The target is a plasmid stabilization protein from Verrucomicrobiae.

Target sequence: MTYEFHPAAEQEYADAAHWYEDQVEGLGGRFAAAIGQAVMSILKEPGRFQHLGDGLRVFRLNRWPYKLYYGYDQGGSHIRIVCVMHQKRQPEYWMERLRR

Starting nanobody, numbered sequentially along its chain: QVQLVETGGGLVQTGGSLRLSCKASGRTSLIQQMGWFRQAPGKERDFVAKIIFPSDETTYADSVKGRFTISRDNASNMVYLLMNNLKPEDTAVYYCAATESFSNIAFRPEDYDYWGQGTQVTVSS

Co-folded model of the target and the binder:
């Protein structure tokens, strides 16, 4: 199984992780570990988490105020993380990423 | 704020072995993968091997599979490339690279955020 982040999602993750690390030494690393565990859970069971239509799904982090929006192809061989979204935001700003 | 420093390059005869080392320092807690690239004269930087943290899952270019081994020592922030059965076509500058990306398809130079200065490996016939 392969996986990647959309370039904008990569930047969202990087910005959050560095912001947390700037607040408290080690906190960014803990956030990164939580994101990594979320990705591994998605890879293990990509169809388990809430389906939003058209192959788009959402994973909610337990102890962090973030969601991962992701899609995968019909064969289940590749996962694409399209957004690392703070829970207070609305999805409209990243919906254009789905058109590619 | 990550610095990568390669050591261990040199001149070796065909069939010989070398071990390259890469020391990571600075803000390393966000690094998710490290690897090696190489660049021969007049060529682009090509993927050689990578290791994904913390699982230590490894991936190799087809041209080095079975001859090269990537490994790490978490306690010292070191990543190694053991190169056995070296061939003249392995002659290149070898670069250590690191990325904060989780994508396991990170095989291109642009997928990596941090780079070392490079170390020359020359394999003579």
């Amino acid at each position: 199984m392969t996986y990647e982040f959309h370039p904008a999602a990569e930047q969202e993750y990087a910005d959050a992780a560095h912001w947390y690390e700037d607040q408290v030494e080690g906190l960014g690393g803990r956030f990164a570990a939580a994101i990594g565990q979320a990705v591994m859970s998605i890879l293990k069971e990509p169809g388990r988490f809430q389906h939003l239509g058209d192959g788009l799904r959402v994973f909610r982090l337990n102890r962090w105020p973030y969601k991962l929006y992701y899609g995968y192809d019909q064969g289940g061989s590749h996962i694409r993380i399209v957004c690392v979204m703070h829970q207070k935001r609305q999805p409209e700003y990243w919906m254009e990423r789905l058109r590619r | 704020q990550v610095q990568l420093v390669e050591t261990g390059g040199g001149l070796v005869q065909t069939g010989g072995s070398l071990r390259l080392s890469c020391k990571a320092s600075g803000r390393t807690s966000l690094i998710q993968q490290m690897g090696w690239f190489r660049q021969a004269p007049g060529k682009e930087r090509d993927f050689v091997a990578k290791i994904i943290f913390p699982s230590d899952e490894t991936t190799y270019a087809d041209s080095v599979k079975g001859r090269f081994t990537i490994s790490r020592d978490n306690a010292s922030n070191m990543v190694y490339l053991l190169m056995n059965n070296l061939k003249p076509e392995d002659t290149a500058v070898y670069y250590c690279a690191a990325t904060e990306s989780f994508s396991n398809i990170a095989f291109r130079p642009e997928d990596y955020d941090y780079w070392g200065q490079g170390t020359q490996v020359t394999v003579s016939s």

Every structure here, and every gain, loss or tie, is a computed estimate rather than a measurement.

Q: What happens with aspartate in place of Asn104, in the binder's CDR3 loop?

A: The calculation strongly disfavors it. Asn104 hydrogen-bonds to the backbone of target Met1 and Tyr3 and rests against Thr2 and Tyr3, whereas the aspartate design cannot be placed reliably. Aspartate adds a negative charge and lacks the amide's hydrogen-bond donor, which probably suits this exposed backbone poorly.

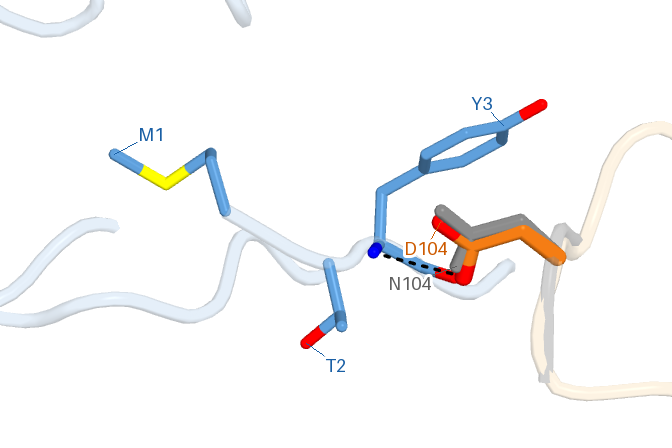
Aspartate (orange) in place of Asn104 (gray), with target Met1, Thr2 and Tyr3 in blue. In every panel, a dashed line is a polar contact in that particular model; the discussion ignores those that don't recur across predictions.

Q: How does methionine fare in place of Phe102, also in CDR3?

A: It scores level with the baseline, the best design so far, which stays unchanged. Like phenylalanine, it nestles among target Phe5, Tyr13, Ala32, Ile35 and Gly36 and keeps a backbone hydrogen bond to Tyr3. Binder Ser29 also gains a hydrogen bond to target Glu21. This largely hydrophobic pocket apparently does not require an aromatic ring.

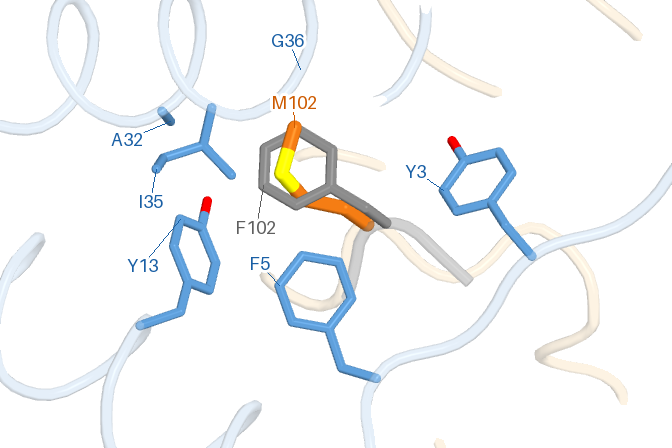
Methionine in place of Phe102, with target Phe5, Tyr13 and Ile35.

Q: What about glycine in place of Leu30, in CDR1?

A: The design is far less likely to bind, by the model. Leucine lies against target Ala17, His18 and Gly28, and without it no dependable complex emerges. Glycine probably leaves that helical surface uncovered and loosens the loop.

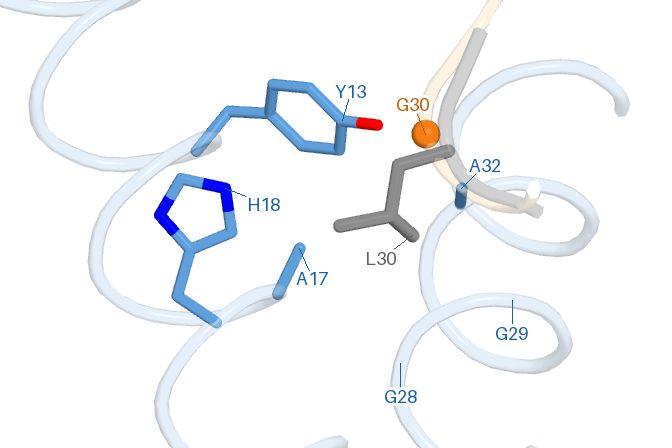
Glycine in place of Leu30, with target Ala17, His18 and Gly28.

Q: What does leucine do in place of Arg27, in CDR1?

A: Predicted binding hardly changes, and arginine stays. Leucine keeps the contact with target Glu21 but gives up a hydrogen bond to His18 and a salt bridge to Asp22. Those polar links seem to add little, perhaps because water competes for them.

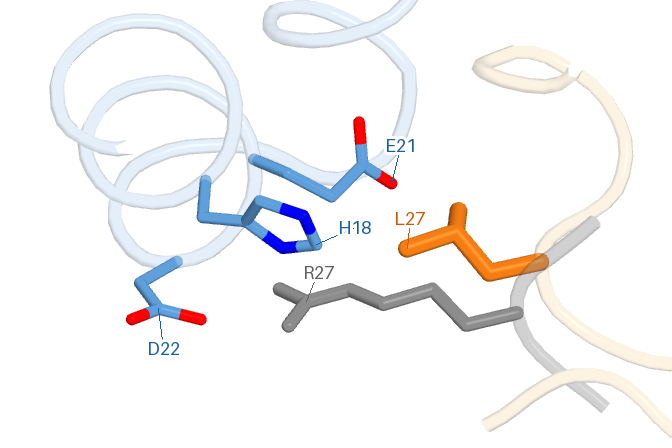
Leucine in place of Arg27, with target His18, Glu21 and Asp22.

Q: What follows from alanine in place of Ile105, in CDR3?

A: The result is expected to be a weaker binder. Isoleucine leans on Thr2 and Glu4 in the target's first strand, while the alanine version has no well-defined binding position. A methyl group is probably too small to cover that surface.

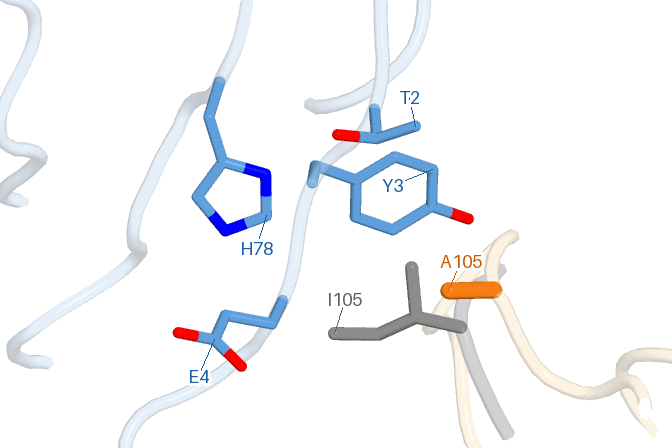
Alanine in place of Ile105, with target Thr2 and Glu4.

Q: And valine in place of Ile105?

A: The calculation treats it much like the baseline, so it is not adopted. Valine still touches target Thr2, though no longer Glu4. A branched hydrophobic side chain against Thr2 may be enough.

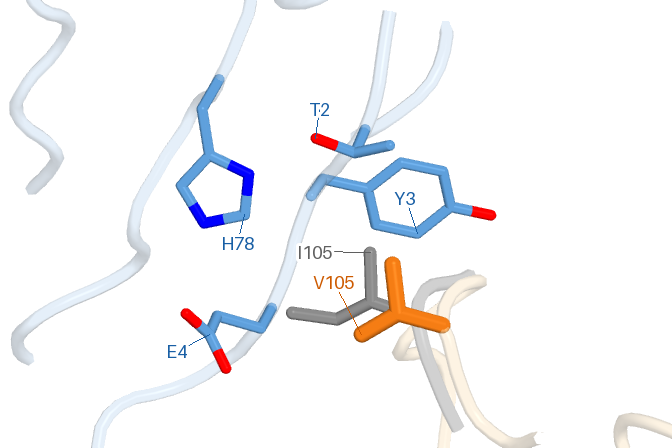
Valine in place of Ile105, with target Thr2 and Glu4.

Q: How does lysine do in place of Ser103, in CDR3?

A: It scores below the baseline. Serine sits against target Glu4 and hydrogen-bonds to the backbone of Phe5, but lysine leaves the binder's placement uncertain. Although acidic residues are nearby, a long side chain may not fit so close to the strand.

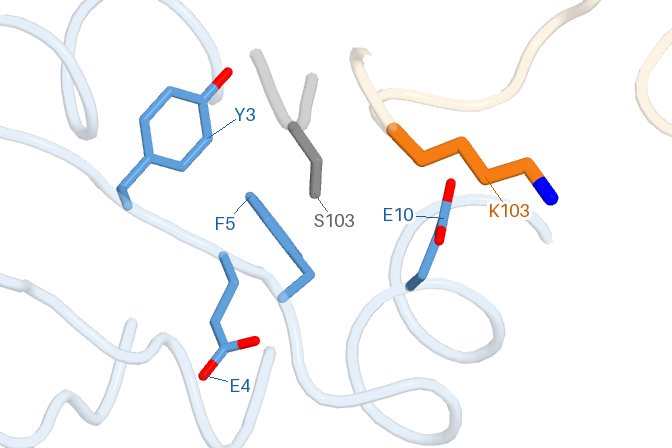
Lysine in place of Ser103, with target Glu4, Phe5 and Glu10.

Q: What is the effect of tyrosine in place of Phe102?

A: It is predicted to diminish binding. The model no longer settles on a complex, so there are no new contacts to compare. The added hydroxyl probably makes the side chain too long or too polar for the pocket around target Phe5, Tyr13 and Ile35.

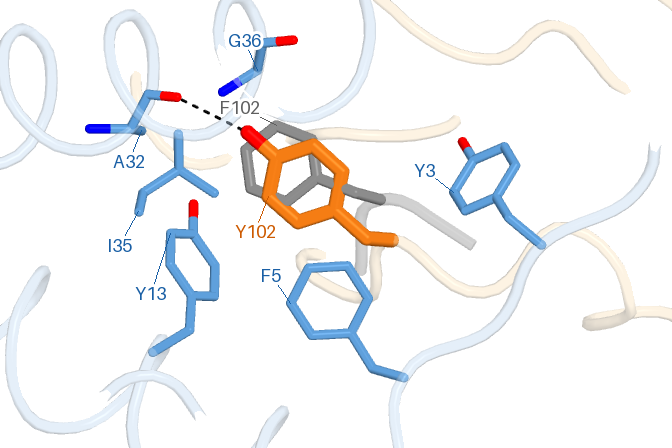
Tyrosine in place of Phe102, with target Phe5, Tyr13 and Ile35.

Q: What about lysine in place of Ser101, in CDR3?

A: The calculation favors it, and it joins the baseline. Serine hydrogen-bonds to target Glu10, whereas lysine lies along that residue, plausibly helped by their opposite charges. Binder Ser103 shifts its hydrogen bond from the backbone of target Phe5 to that of Tyr3, and binder Phe102 loses its own backbone bond to Tyr3.

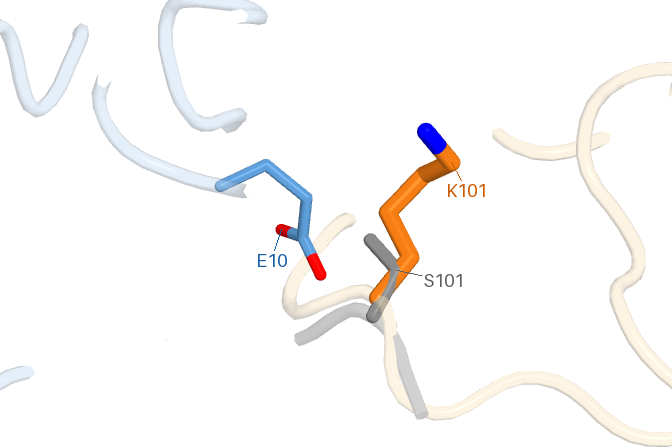
Lysine in place of Ser101, with target Glu10.

Q: What does isoleucine do in place of Pro54, in CDR2?

A: This step is predicted to boost binding, and the edit is carried forward. Proline has no consistent contact with the target, while isoleucine reaches Met40 on a target helix. The added hydrophobic contact likely explains the gain, which comes even as binder Arg27 loses its hydrogen bond to target His18.

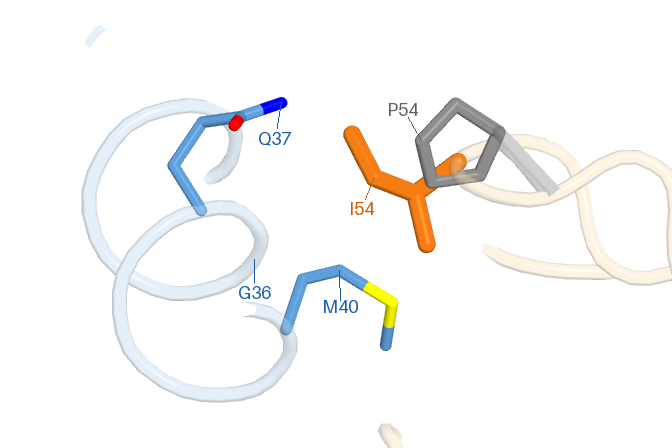
Isoleucine in place of Pro54, with target Gly36, Gln37 and Met40.

Q: On this baseline, how does glycine fare in place of Leu30?

A: It scores far below the baseline. Leucine's contacts with target Ala17, His18 and Gly28 give way to a faint brush with Tyr13. Binder Gln32 gains a hydrogen bond to that tyrosine, but binder Arg27 and Ile105 come off target Glu21 and Glu4, respectively. Leucine appears to anchor the whole arrangement.

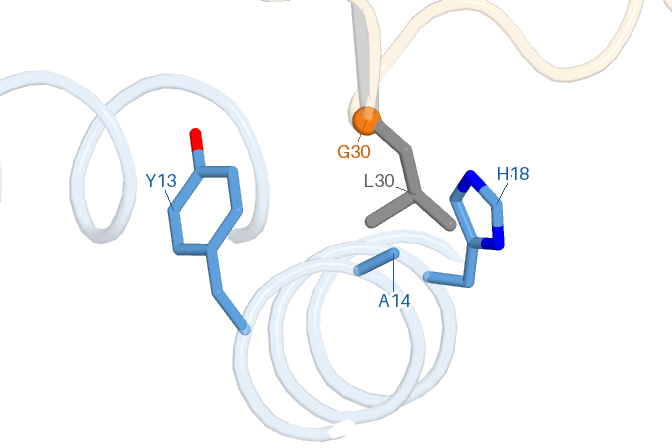
Glycine in place of Leu30, with target Tyr13, Ala14 and His18, and the old binder overlaid on the new pose.

Q: What happens with leucine in place of Asn104?

A: A much weaker binder is expected. Leucine still touches target Tyr3, but the hydrogen bonds to Met1 and Tyr3 vanish. Binder Ser103 and Ile105 also lose their packing on the strand, although binder Phe102 gains a backbone bond to target Glu10. Together with the aspartate result, this suggests that the neutral amide matters more than size.

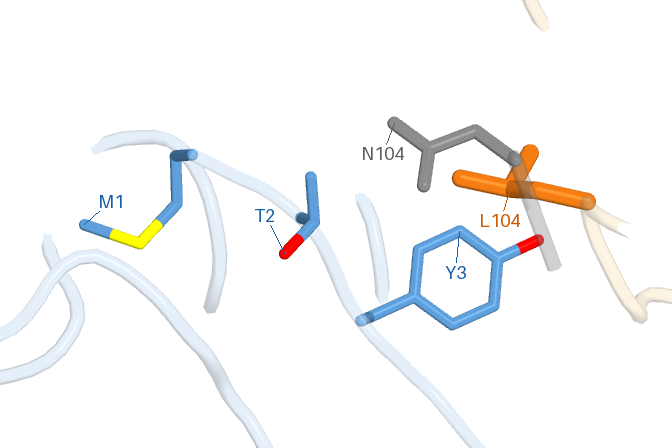
Leucine in place of Asn104, with target Met1, Thr2 and Tyr3.

Q: What about leucine in place of Ile105?

A: The model sees little difference, and isoleucine remains. Like valine, leucine keeps the contact with target Thr2 and drops Glu4. Elsewhere, binder Arg27 regains its bond to target His18, and binder Ser55 meets target Met40. The exact branching at position 105 seems unimportant.

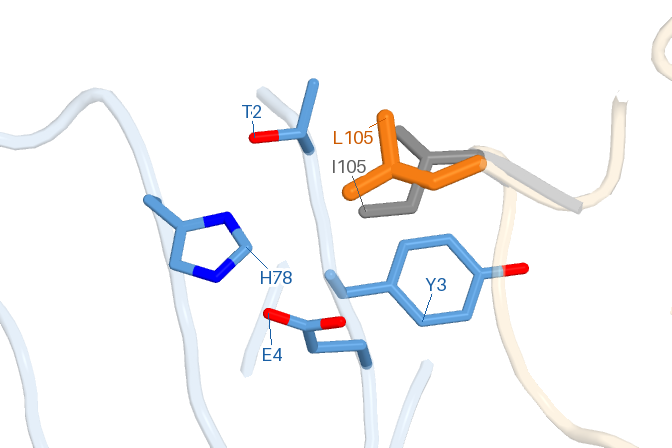
Leucine in place of Ile105, with target Thr2 and Glu4.

Q: How does proline do in place of Ser29, in CDR1?

A: It scores about even with the baseline and is not kept. Serine only grazes target Glu21 and Gly29, and proline similarly skims Gly29 and Ala32, while binder Arg27 recovers its bond to target His18. Both side chains are probably too short to engage much.

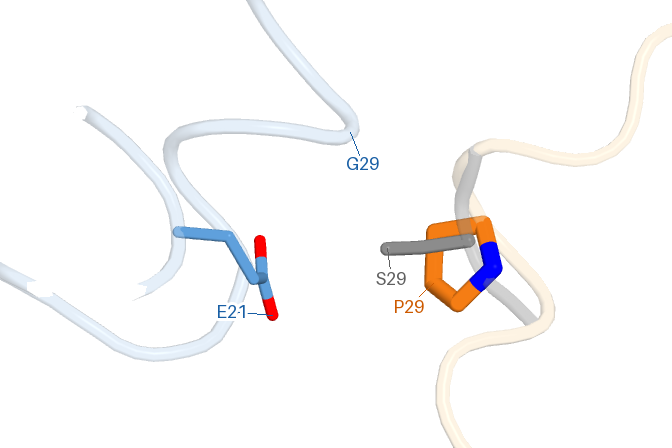
Proline in place of Ser29, with target Glu21 and Gly29.

Q: What comes of tryptophan in place of Phe102?

A: By the model, the design is less likely to bind. Tryptophan touches the same pocket residues and restores the backbone bond to target Tyr3, and binder Ser55 reaches target Met40. The contacts do not explain the decline, though the larger ring may be a strained fit.

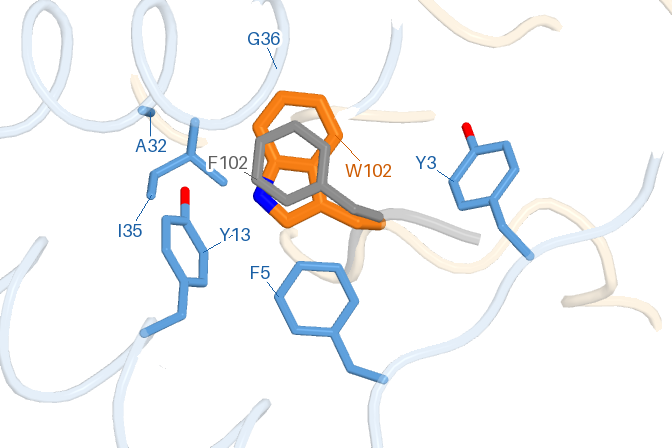
Tryptophan in place of Phe102, with target Tyr3, Phe5, Tyr13 and Ile35.

Q: What does isoleucine do in place of Ser103?

A: It is heavily disfavored by the calculation. Isoleucine still touches target Glu4 but loses serine's hydrogen bond to the Tyr3 backbone, and binder Ile105 comes away from Glu4. Taken with lysine, this points to a need for a small hydrogen-bonding side chain.

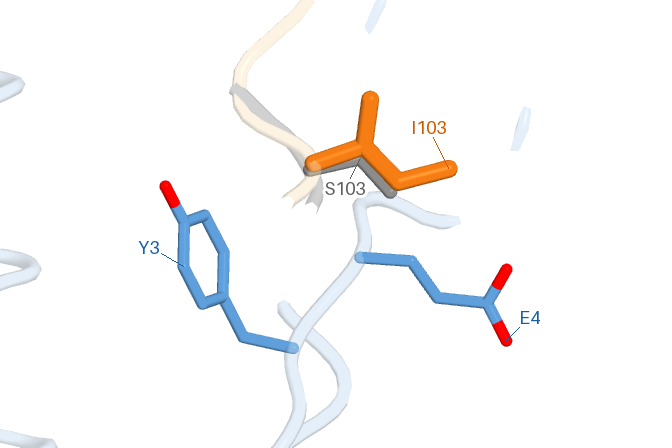
Isoleucine in place of Ser103, with target Tyr3 and Glu4.

Q: What is the effect of leucine in place of Ser55, in CDR2?

A: Predicted binding diminishes. Serine only brushes target Met40, whereas leucine presses against Tyr3, Met40 and Leu43, and binder Phe102 and Ser103 gain hydrogen bonds to target Glu10. However, binder Ile54 loses target Met40, Asn104 its bond to target Met1, and Ile105 its contact with target Thr2. The extra bulk seems to displace more useful contacts.

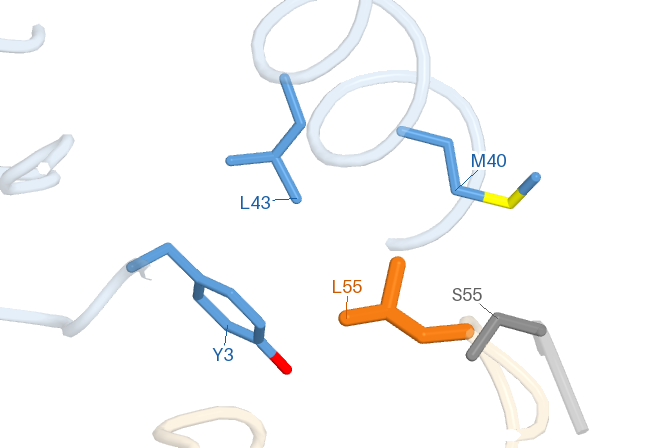
Leucine in place of Ser55, with target Tyr3, Met40 and Leu43.

Q: How does arginine fare in place of Ser29?

A: It is expected to make a stronger binder and enters the baseline. Where serine hardly reaches the target, arginine forms salt bridges with Glu21 and Glu25 and lies against Glu25 and Gly26. Binder Ser55 also settles onto target Met40. Length and positive charge probably suit this acidic patch where a helix ends.

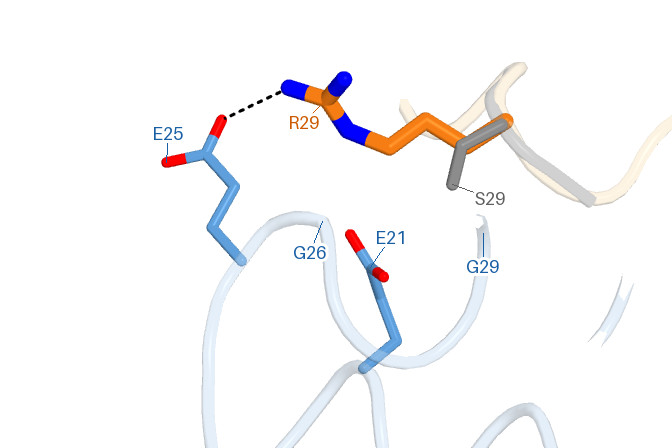
Arginine in place of Ser29, with target Glu21, Glu25 and Gly26.

The best design overall carries arginine in place of Ser29, isoleucine in place of Pro54 and lysine in place of Ser101. It scores far above the starting nanobody, and its interface is modelled with confidence, now including a salt bridge from binder Lys101 to target Glu10.

Final sequence: QVQLVETGGGLVQTGGSLRLSCKASGRTRLIQQMGWFRQAPGKERDFVAKIIFISDETTYADSVKGRFTISRDNASNMVYLLMNNLKPEDTAVYYCAATEKFSNIAFRPEDYDYWGQGTQVTVSS

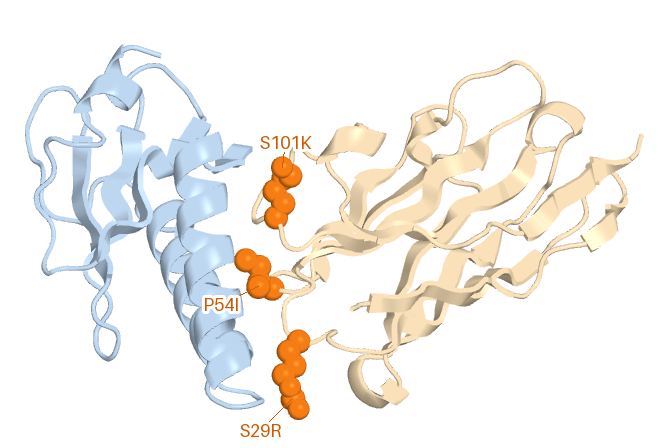
The final complex, with the target pale blue, the binder pale orange and the changed side chains as orange spheres.

For this target, the predictions favor a CDR3 fitted closely to the first strand, with a small serine at binder position 103, the asparagine amide at 104 and a branched hydrophobic side chain at 105. The target's pocket around Phe5, Tyr13 and Ile35 takes phenylalanine or methionine from position 102. Binder Leu30 covers target Ala17 and His18, and binder Ile54 covers target Met40. Long, positive side chains are favored at 101, facing target Glu10, and at 29, facing target Glu21 and Glu25, while the charge at 27 appears dispensable.

The predictions argue against glycine at binder position 30, added bulk at 55 or 103, tyrosine or tryptophan at 102, aspartate or leucine at 104, and alanine at 105.